Minibinder design against a Bosea phage tail fiber protein

Target, a phage tail fiber protein from Bosea sp. Root670 (possibly a single domain): MANLTSYARKKLGDHLVGHAAWTMPSPVYLALFTADPGLSGSFAAEVAGGDYARVNISAALSDADPTSGLIVNSTIITFPTPSASWGVVSHVGLCDAAAAGNLLTRQPLSVARLISSGDPFMLLEGQIQFSFA

Starting binder, 92 residues: SIDLDNKRRVLKAFQDLDDVLNEIEVKELGKLSRRQQRQLERLFRLLRHLKRAFVKAGRMSGRMKRRFRRFLRRFGRFVGPRRFGRFRRLQQ

In silico complex, binder last:
Amino acid sequence: MANLTSYARKKLGDHLVGHAAWTMPSPVYLALFTADPGLSGSFAAEVAGGDYARVNISAALSDADPTSGLIVNSTIITFPTPSASWGVVSHVGLCDAAAAGNLLTRQPLSVARLISSGDPFMLLEGQIQFSFA
Amino acid sequence: SIDLDNKRRVLKAFQDLDDVLNEIEVKELGKLSRRQQRQLERLFRLLRHLKRAFVKAGRMSGRMKRRFRRFLRRFGRFVGPRRFGRFRRLQQ
């Protein structure tokens, strides 16, 4: 709940109570932010330039655990190599499109990270988790 | 000691070292002298070069292991024994 955006909350809620169907987002992408995108899911602080691109992570995510609903990345997620500084990345978020679209969830990184030109950035197995309680 | 031939463990070690440097950059930069700031910049650069080389090669060569150990000595002197303790096994 705390990680879902207003968009995702409304879509999920309406679907769950049978008022409006929500087509599953496919593929889903991971985006990087230099500040919390917030409940509204603003892209104003999304990284831009320097060969930055969101990463399709559909194949990297586990199914939800049948008891807890927990989803983790079961494979490594690797971003493009920066050609210029991406700044101090503090948050990541799940998106329904490669560009524009809607932010579905957001969460802080455990440690904010300065990502400089040429600096490989990746998330190892288990380092991204989604919980909807 | 950490097995430097294990790709996952090497990548995790790089991330953990990055986390320490980033905590200093984000939380302490204004408290550092100019000399300490230059030392921090050098450590970021050295670690970035090691990471790029490792990602390209897929393994740690003997030369890369020597560069990594040299980095760790510089890193340890800069961050002090408290912060360095969890990395001591990497020096073997």
């Amino acid at each position: 709940m705390a990680n879902l955006t207003s968009y995702a909350r409304k879509k999920l809620g309406d679907h769950l109570v049978g008022h409006a169907a929500w087509t599953m987002p496919s593929p889903v992408y991971l985006a990087l932010f230099t500040a919390d995108p917030g409940l509204s899911g603003s892209f104003a602080a999304e990284v831009a330039g320097g060969d930055y691109a969101r990463v399709n992570i559909s194949a990297a995510l586990s199914d939800a655990d049948p008891t807890s609903g927990l989803i983790v990345n079961s494979t490594i997620i690797t971003f493009p190599t920066p050609s210029a500084s991406w700044g101090v990345v503090s948050h990541v978020g799940l998106c329904d499109a490669a560009a524009a679209g809607n932010l579905l969830t957001r969460q802080p990184l455990s440690v904010a990270r300065l990502i400089s030109s040429g600096d490989p950035f990746m998330l190892l197995e288990g380092q991204i988790q989604f919980s909807f309680a | 000691s950490i097995d430097l031939d294990n790709k996952r463990r090497v990548l995790k070690a790089f991330q953990d070292l990055d986390d320490v440097l980033n905590e200093i950059e984000v939380k302490e930069l204004g408290k550092l002298s100019r000399r300490q700031q230059r030392q921090l910049e050098r450590l970021f650069r050295l670690l970035r070069h090691l990471k790029r080389a490792f990602v390209k090669a897929g393994r740690m060569s003997g030369r890369m292991k020597r560069r990594f150990r040299r980095f760790l000595r510089r890193f340890g002197r800069f961050v002090g024994p408290r912060r360095f303790g969890r990395f001591r096994r990497l020096q073997q």

The site centered on target residues 111 to 127, mostly loop, with R113 and L114 in a strand. The binder's first helix ran along it: R8 paired with target E125, L11 and K12 lay against target L124, and D19 formed a salt bridge with target R113. The second helix covered target G118, D119 and P120. All structures and binding outcomes here came from computation, and none was measured. Each round mutated the incumbent, the best design up to that point.

Round 1. Putting D18S into the binder lowered predicted affinity. On the first helix, D18 had sat near the like-charged target D119, while serine made no lasting contact. Removing that repulsion did not help, perhaps because the acid also complemented nearby target R113.

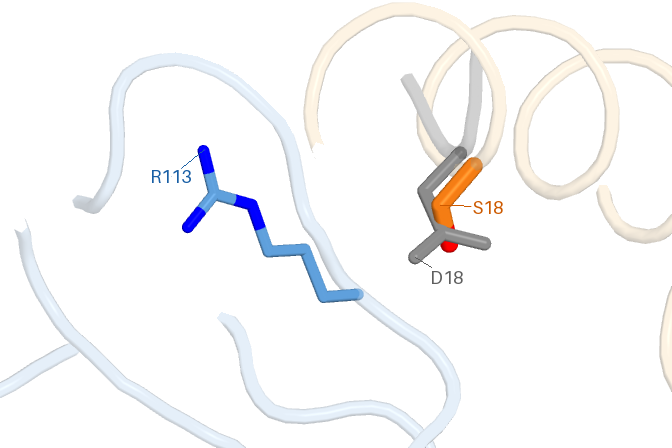
D18S near target R113, with the old side chain gray, the new one orange and target residues blue. In every panel, a dashed line is a polar contact in that particular model; only those that persist from model to model count as bonds in the text.

Round 2. The computed binding call for E25Q, R48E and K51R together was a large loss. Binder E25 had grazed target L114, R48 had lain against target G118 and D119, and K51 had formed a salt bridge with D119. The variant could not be placed reliably. An acid at 48 might repel D119, but the mutations' effects were not separable here.

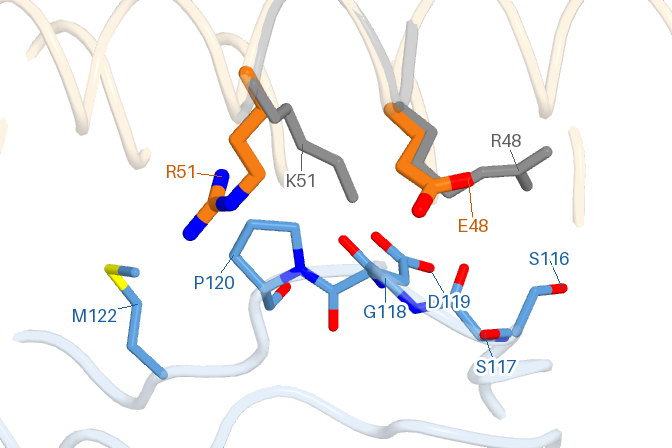
R48E and K51R beside target S116 to P120 and M122, with the variant laid onto the earlier design's pose.

Round 3. The predicted verdict on K51R alone was much weaker binding. From the second helix, lysine had both paired with target D119 and rested on target P120; with arginine, the binding mode became uncertain. Since the charge was preserved, the bulkier, flat guanidinium group may have fitted poorly. This mutation could have sufficed for the loss in round 2.

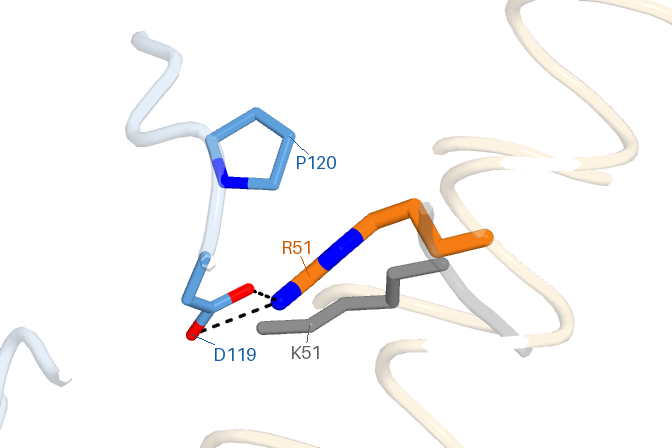
K51R beside target D119 and P120.

Round 4. Against the incumbent, N22V was computed to be strongly negative for binding. Binder N22 had leaned on target R113 and hydrogen bonded to the backbone of target L114. Valine only brushed target A112 and L114. Its side chain cannot hydrogen bond, which probably cost more than binder Q15 recovered by settling against R113.

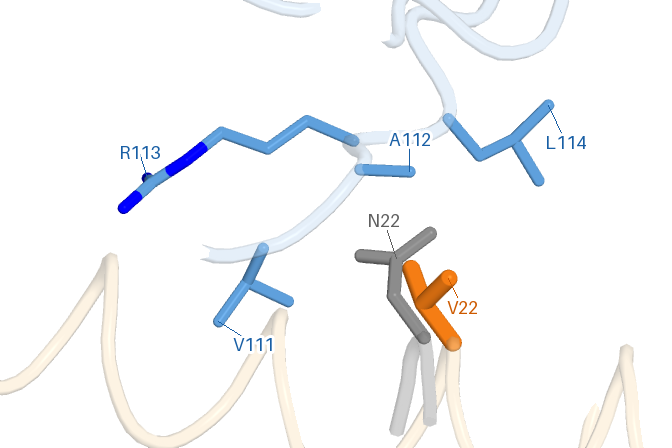
N22V against target V111, A112, R113 and L114.

Round 5. All told, the R8E, D19Q and V55I variant was predicted to bind far more weakly, and its position on the target was unclear. Reversing binder R8 and neutralizing D19 removed the charges that had paired with target E125 and R113, while V55I enlarged a side chain resting on target P120. Lost charge complementarity was plausible, but no mutation was isolated.

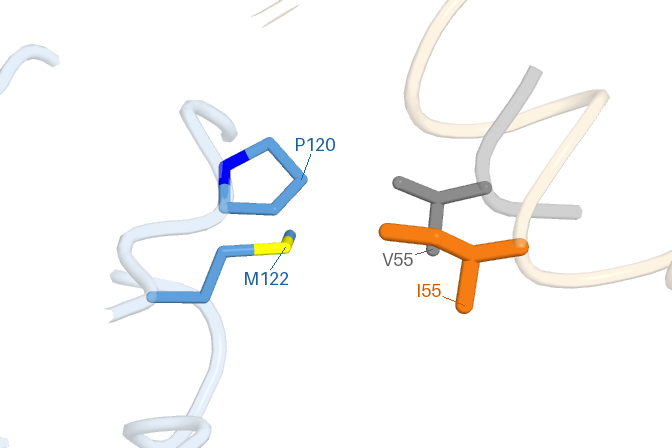
V55I near target P120 and M122.

Round 6. With Q15N in the binder, modelled affinity held. Like glutamine, asparagine hydrogen bonded to target Q127 and the M122 backbone and lay against target L124. Binder K51 also picked up a hydrogen bond to the target P120 backbone. The shorter amide apparently served equally well, and the incumbent kept Q15.

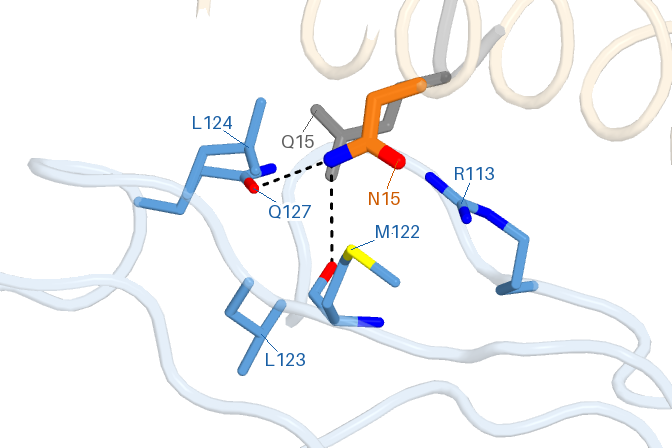
Q15N among target R113, M122, L123, L124 and Q127.

Round 7. For Q15D, the predicted binding call was a large loss, and no dependable complex emerged. Aspartate is about the size of the tolerated asparagine, but it is charged and its side chain cannot donate hydrogen bonds. The target's M122 backbone and Q127 therefore seemed to need a neutral amide opposite them.

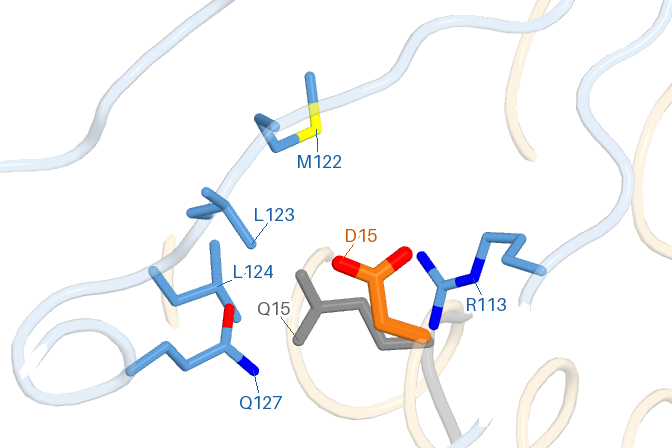
Q15D among target R113, M122, L123, L124 and Q127.

Round 8. The modelled verdict on N22S was improved binding. Serine kept asparagine's contact with target R113 and its hydrogen bond to the target L114 backbone. Around it, binder D18 now met R113, V26 reached target V88, and F44 reached L114. A smaller polar side chain probably let the helices sit closer. This variant became the incumbent.

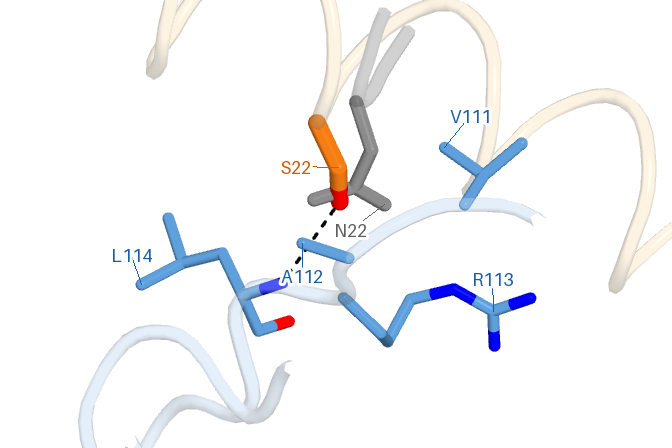
N22S against target V111, A112, R113 and L114.

Round 9. Compared with the new incumbent, L90K was computed to be flat for binding. Neither leucine nor lysine at this fourth-helix position engaged the target consistently, so the added charge had no evident partner. The mutation was not kept.

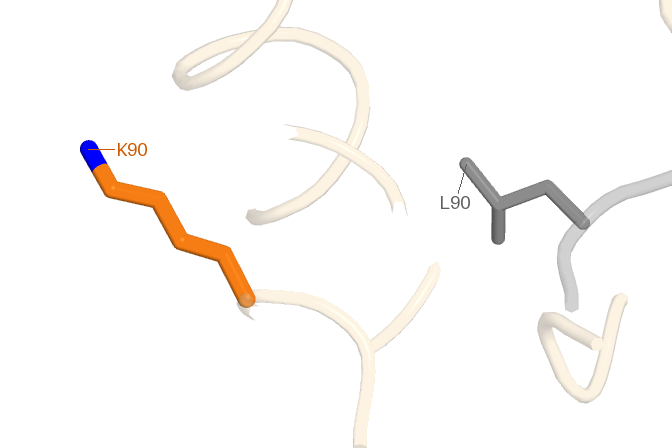
L90K, with the old binder laid onto the new pose and no target residue close enough to draw.

Round 10. Overall, the R82E variant was predicted to bind no differently. This fourth-helix position stayed off the interface with either charge. Binder V55 rested more firmly on target P120, without apparent benefit, and the incumbent stood.

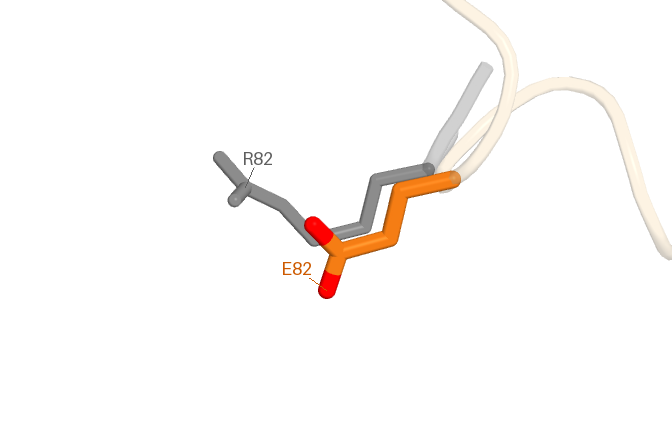
R82E, with no target residue close enough to draw.

Round 11. Putting V55L into the binder left predicted affinity about level. Valine on the second helix had only skimmed target P120 and M122, whereas the longer leucine packed against both. The added nonpolar contact brought no clear gain, and V55 stayed.

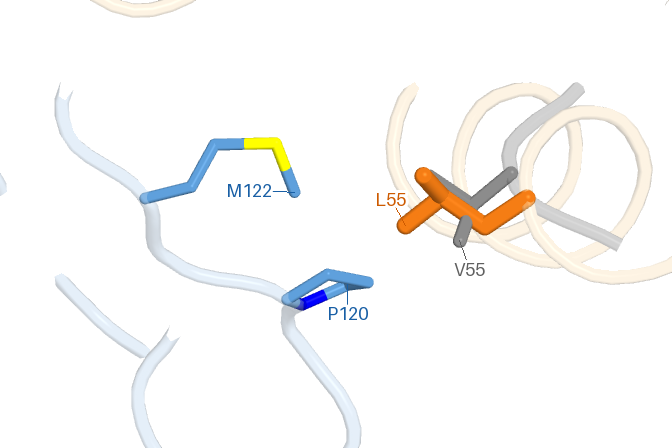
V55L against target P120 and M122.

Round 12. The computed call for D18Y, F44V and K51R together was a large loss, with no reliable placement on the target. The mutations removed the binder's acid beside target R113, shrank the side chain on target L114, and altered the partner of target D119. K51R had been very damaging alone, so little could be inferred about the other two.

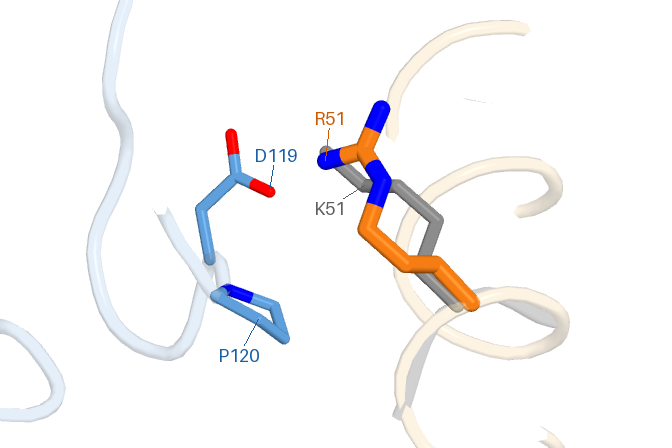
K51R beside target D119 and P120, with the variant laid onto the earlier design's pose.

Round 13. The predicted verdict on S22E, F44V and R48H was much worse binding. Binder E22 kept the hydrogen bond to the target L114 backbone, but V44 no longer reached L114. H48 hydrogen bonded to target D119 and gave up arginine's contact with target G118. Binder K51 and V55 gained contact with target M122, while Q15 and D18 loosened from target R113 and D19 left target V111. The first helix may have been displaced, though no single mutation could be blamed.

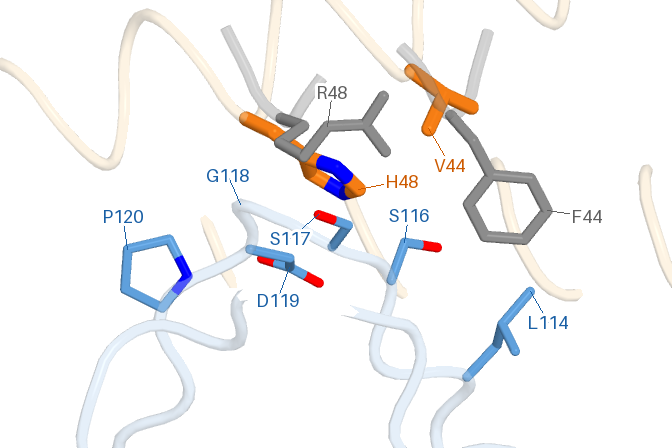
R48H and F44V near target L114 and S116 to P120.

Round 14. Relative to the incumbent, E25Y was computed to be positive for binding. Glutamate on the first helix had lain against target L114 alone, while tyrosine covered both L114 and target V88. An aromatic ring likely suited these nonpolar strand residues better than a carboxylate did. E25Y was carried forward alongside N22S.

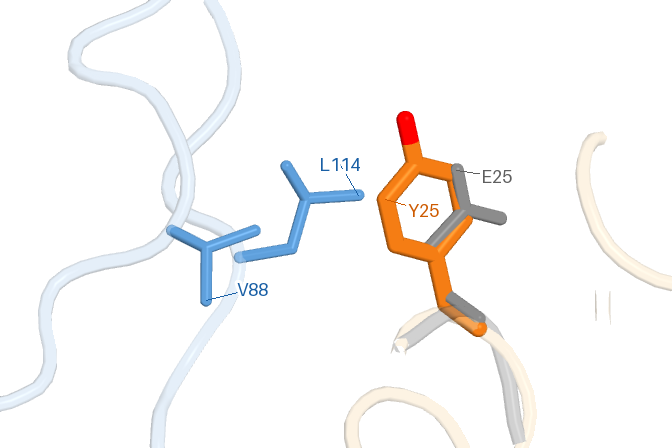
E25Y against target V88 and L114.

Round 15. Taken together, H49N, V55L and R88M were predicted to strengthen binding. Of these binder positions, only 55 touched the target steadily, with leucine packing on P120 and M122 where valine had grazed M122. Binder R8 regained its salt bridge with target E125 and K51 hydrogen bonded to the target P120 backbone, while R48 lost a hydrogen bond to the target S117 backbone. V55L alone had been neutral on an earlier incumbent, so the gain could not be assigned to it. All three mutations were kept.

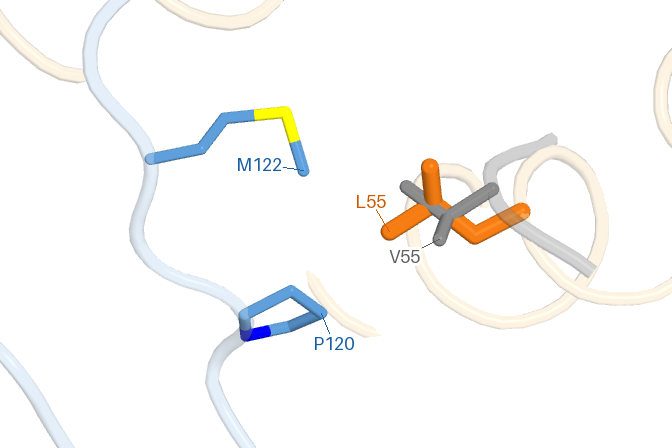
V55L against target P120 and M122.

Round 16. When S22M went into the binder, predicted affinity fell sharply. Methionine touched target A112, R113 and L114 but lacked serine's hydrogen bond to the L114 backbone. Binder Y25 came away from target V88 and L114, and a backbone hydrogen bond between binder Q15 and R113 disappeared. The long side chain probably wedged the surfaces apart, consistent with a preference for small polar residues here.

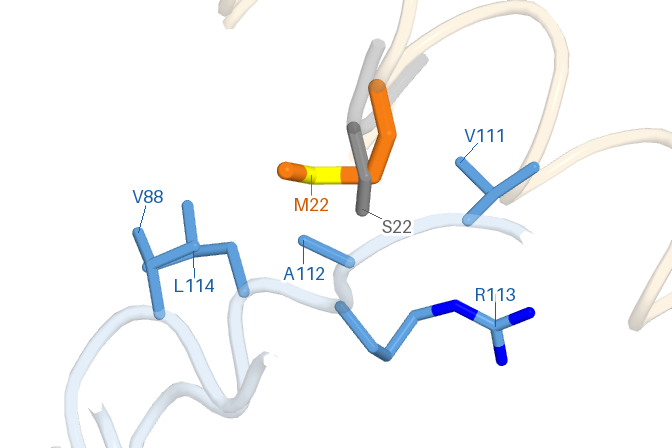
S22M among target V88 and V111 to L114.

Round 17. The modelled binding call for D18E was a loss. Binder D18 by now formed a salt bridge with target R113, and glutamate kept it while remaining close to target D119. The contacts did not explain the difference, although a longer, more flexible side chain can be costlier to hold in place.

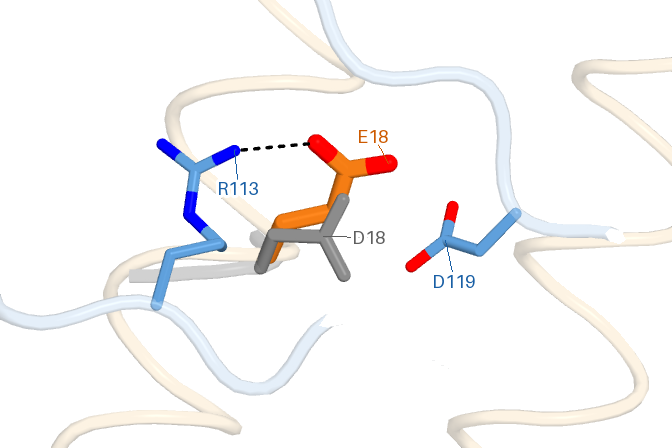
D18E near target R113 and D119.

Round 18. The predicted verdict on R8M was steady binding. Arginine had lain on target L124 and held target E125 through a salt bridge and a hydrogen bond to its backbone. Methionine gave up those polar links, kept L124 and reached target I76, while binder K12 slipped off L124. New nonpolar contact may have offset the losses. The incumbent retained R8.

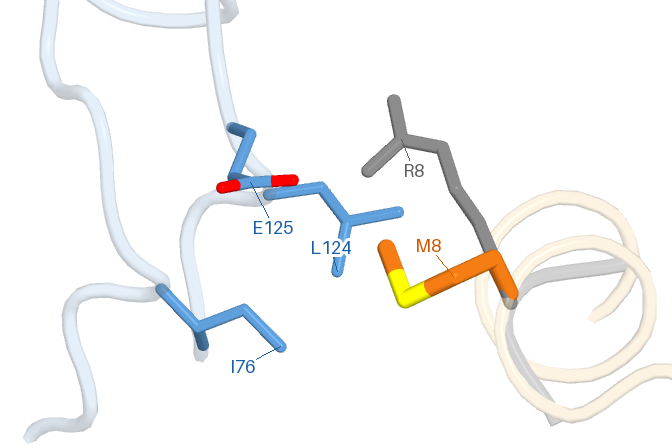
R8M near target I76, L124 and E125.

The best design was the round 15 variant, carrying N22S, E25Y, H49N, V55L and R88M: SIDLDNKRRVLKAFQDLDDVLSEIYVKELGKLSRRQQRQLERLFRLLRNLKRAFLKAGRMSGRMKRRFRRFLRRFGRFVGPRRFGRFMRLQQ

It was predicted to bind far better than the starting design, and its interface was modelled with confidence.

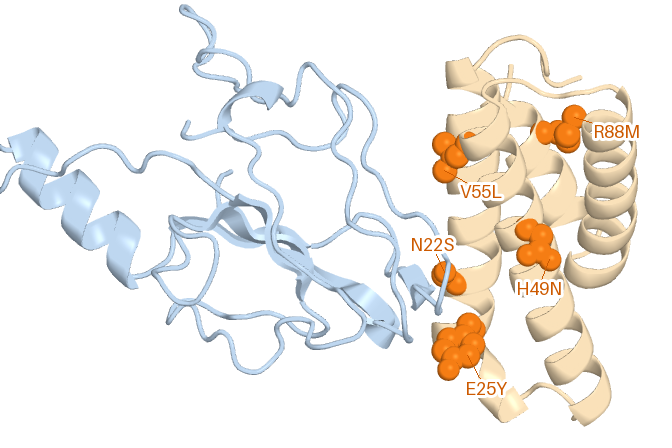
The final complex, with the target pale blue, the binder pale orange and side chains that differ from the start as orange spheres.

The predictions favored a first helix fitted closely against the target's R113 and L114 strand. That meant a small hydrogen-bonding residue at binder position 22, with serine best, and tyrosine at 25 covering target V88 and L114, supported by binder V26 and F44. Binder D18 and D19 paired with target R113, and aspartate at 18 outperformed both serine and glutamate. Position 15 suited a neutral amide, glutamine or asparagine, facing target M122 and Q127. On the second helix, lysine at 51 was favored for target D119 and P120.

There was more latitude at binder position 8, which accepted arginine or methionine, and at 55, which accepted valine or leucine. The fourth-helix mutations tested alone made little predicted difference. The clearest choices to avoid, according to the predictions, were valine or methionine at 22, aspartate at 15 and arginine at 51.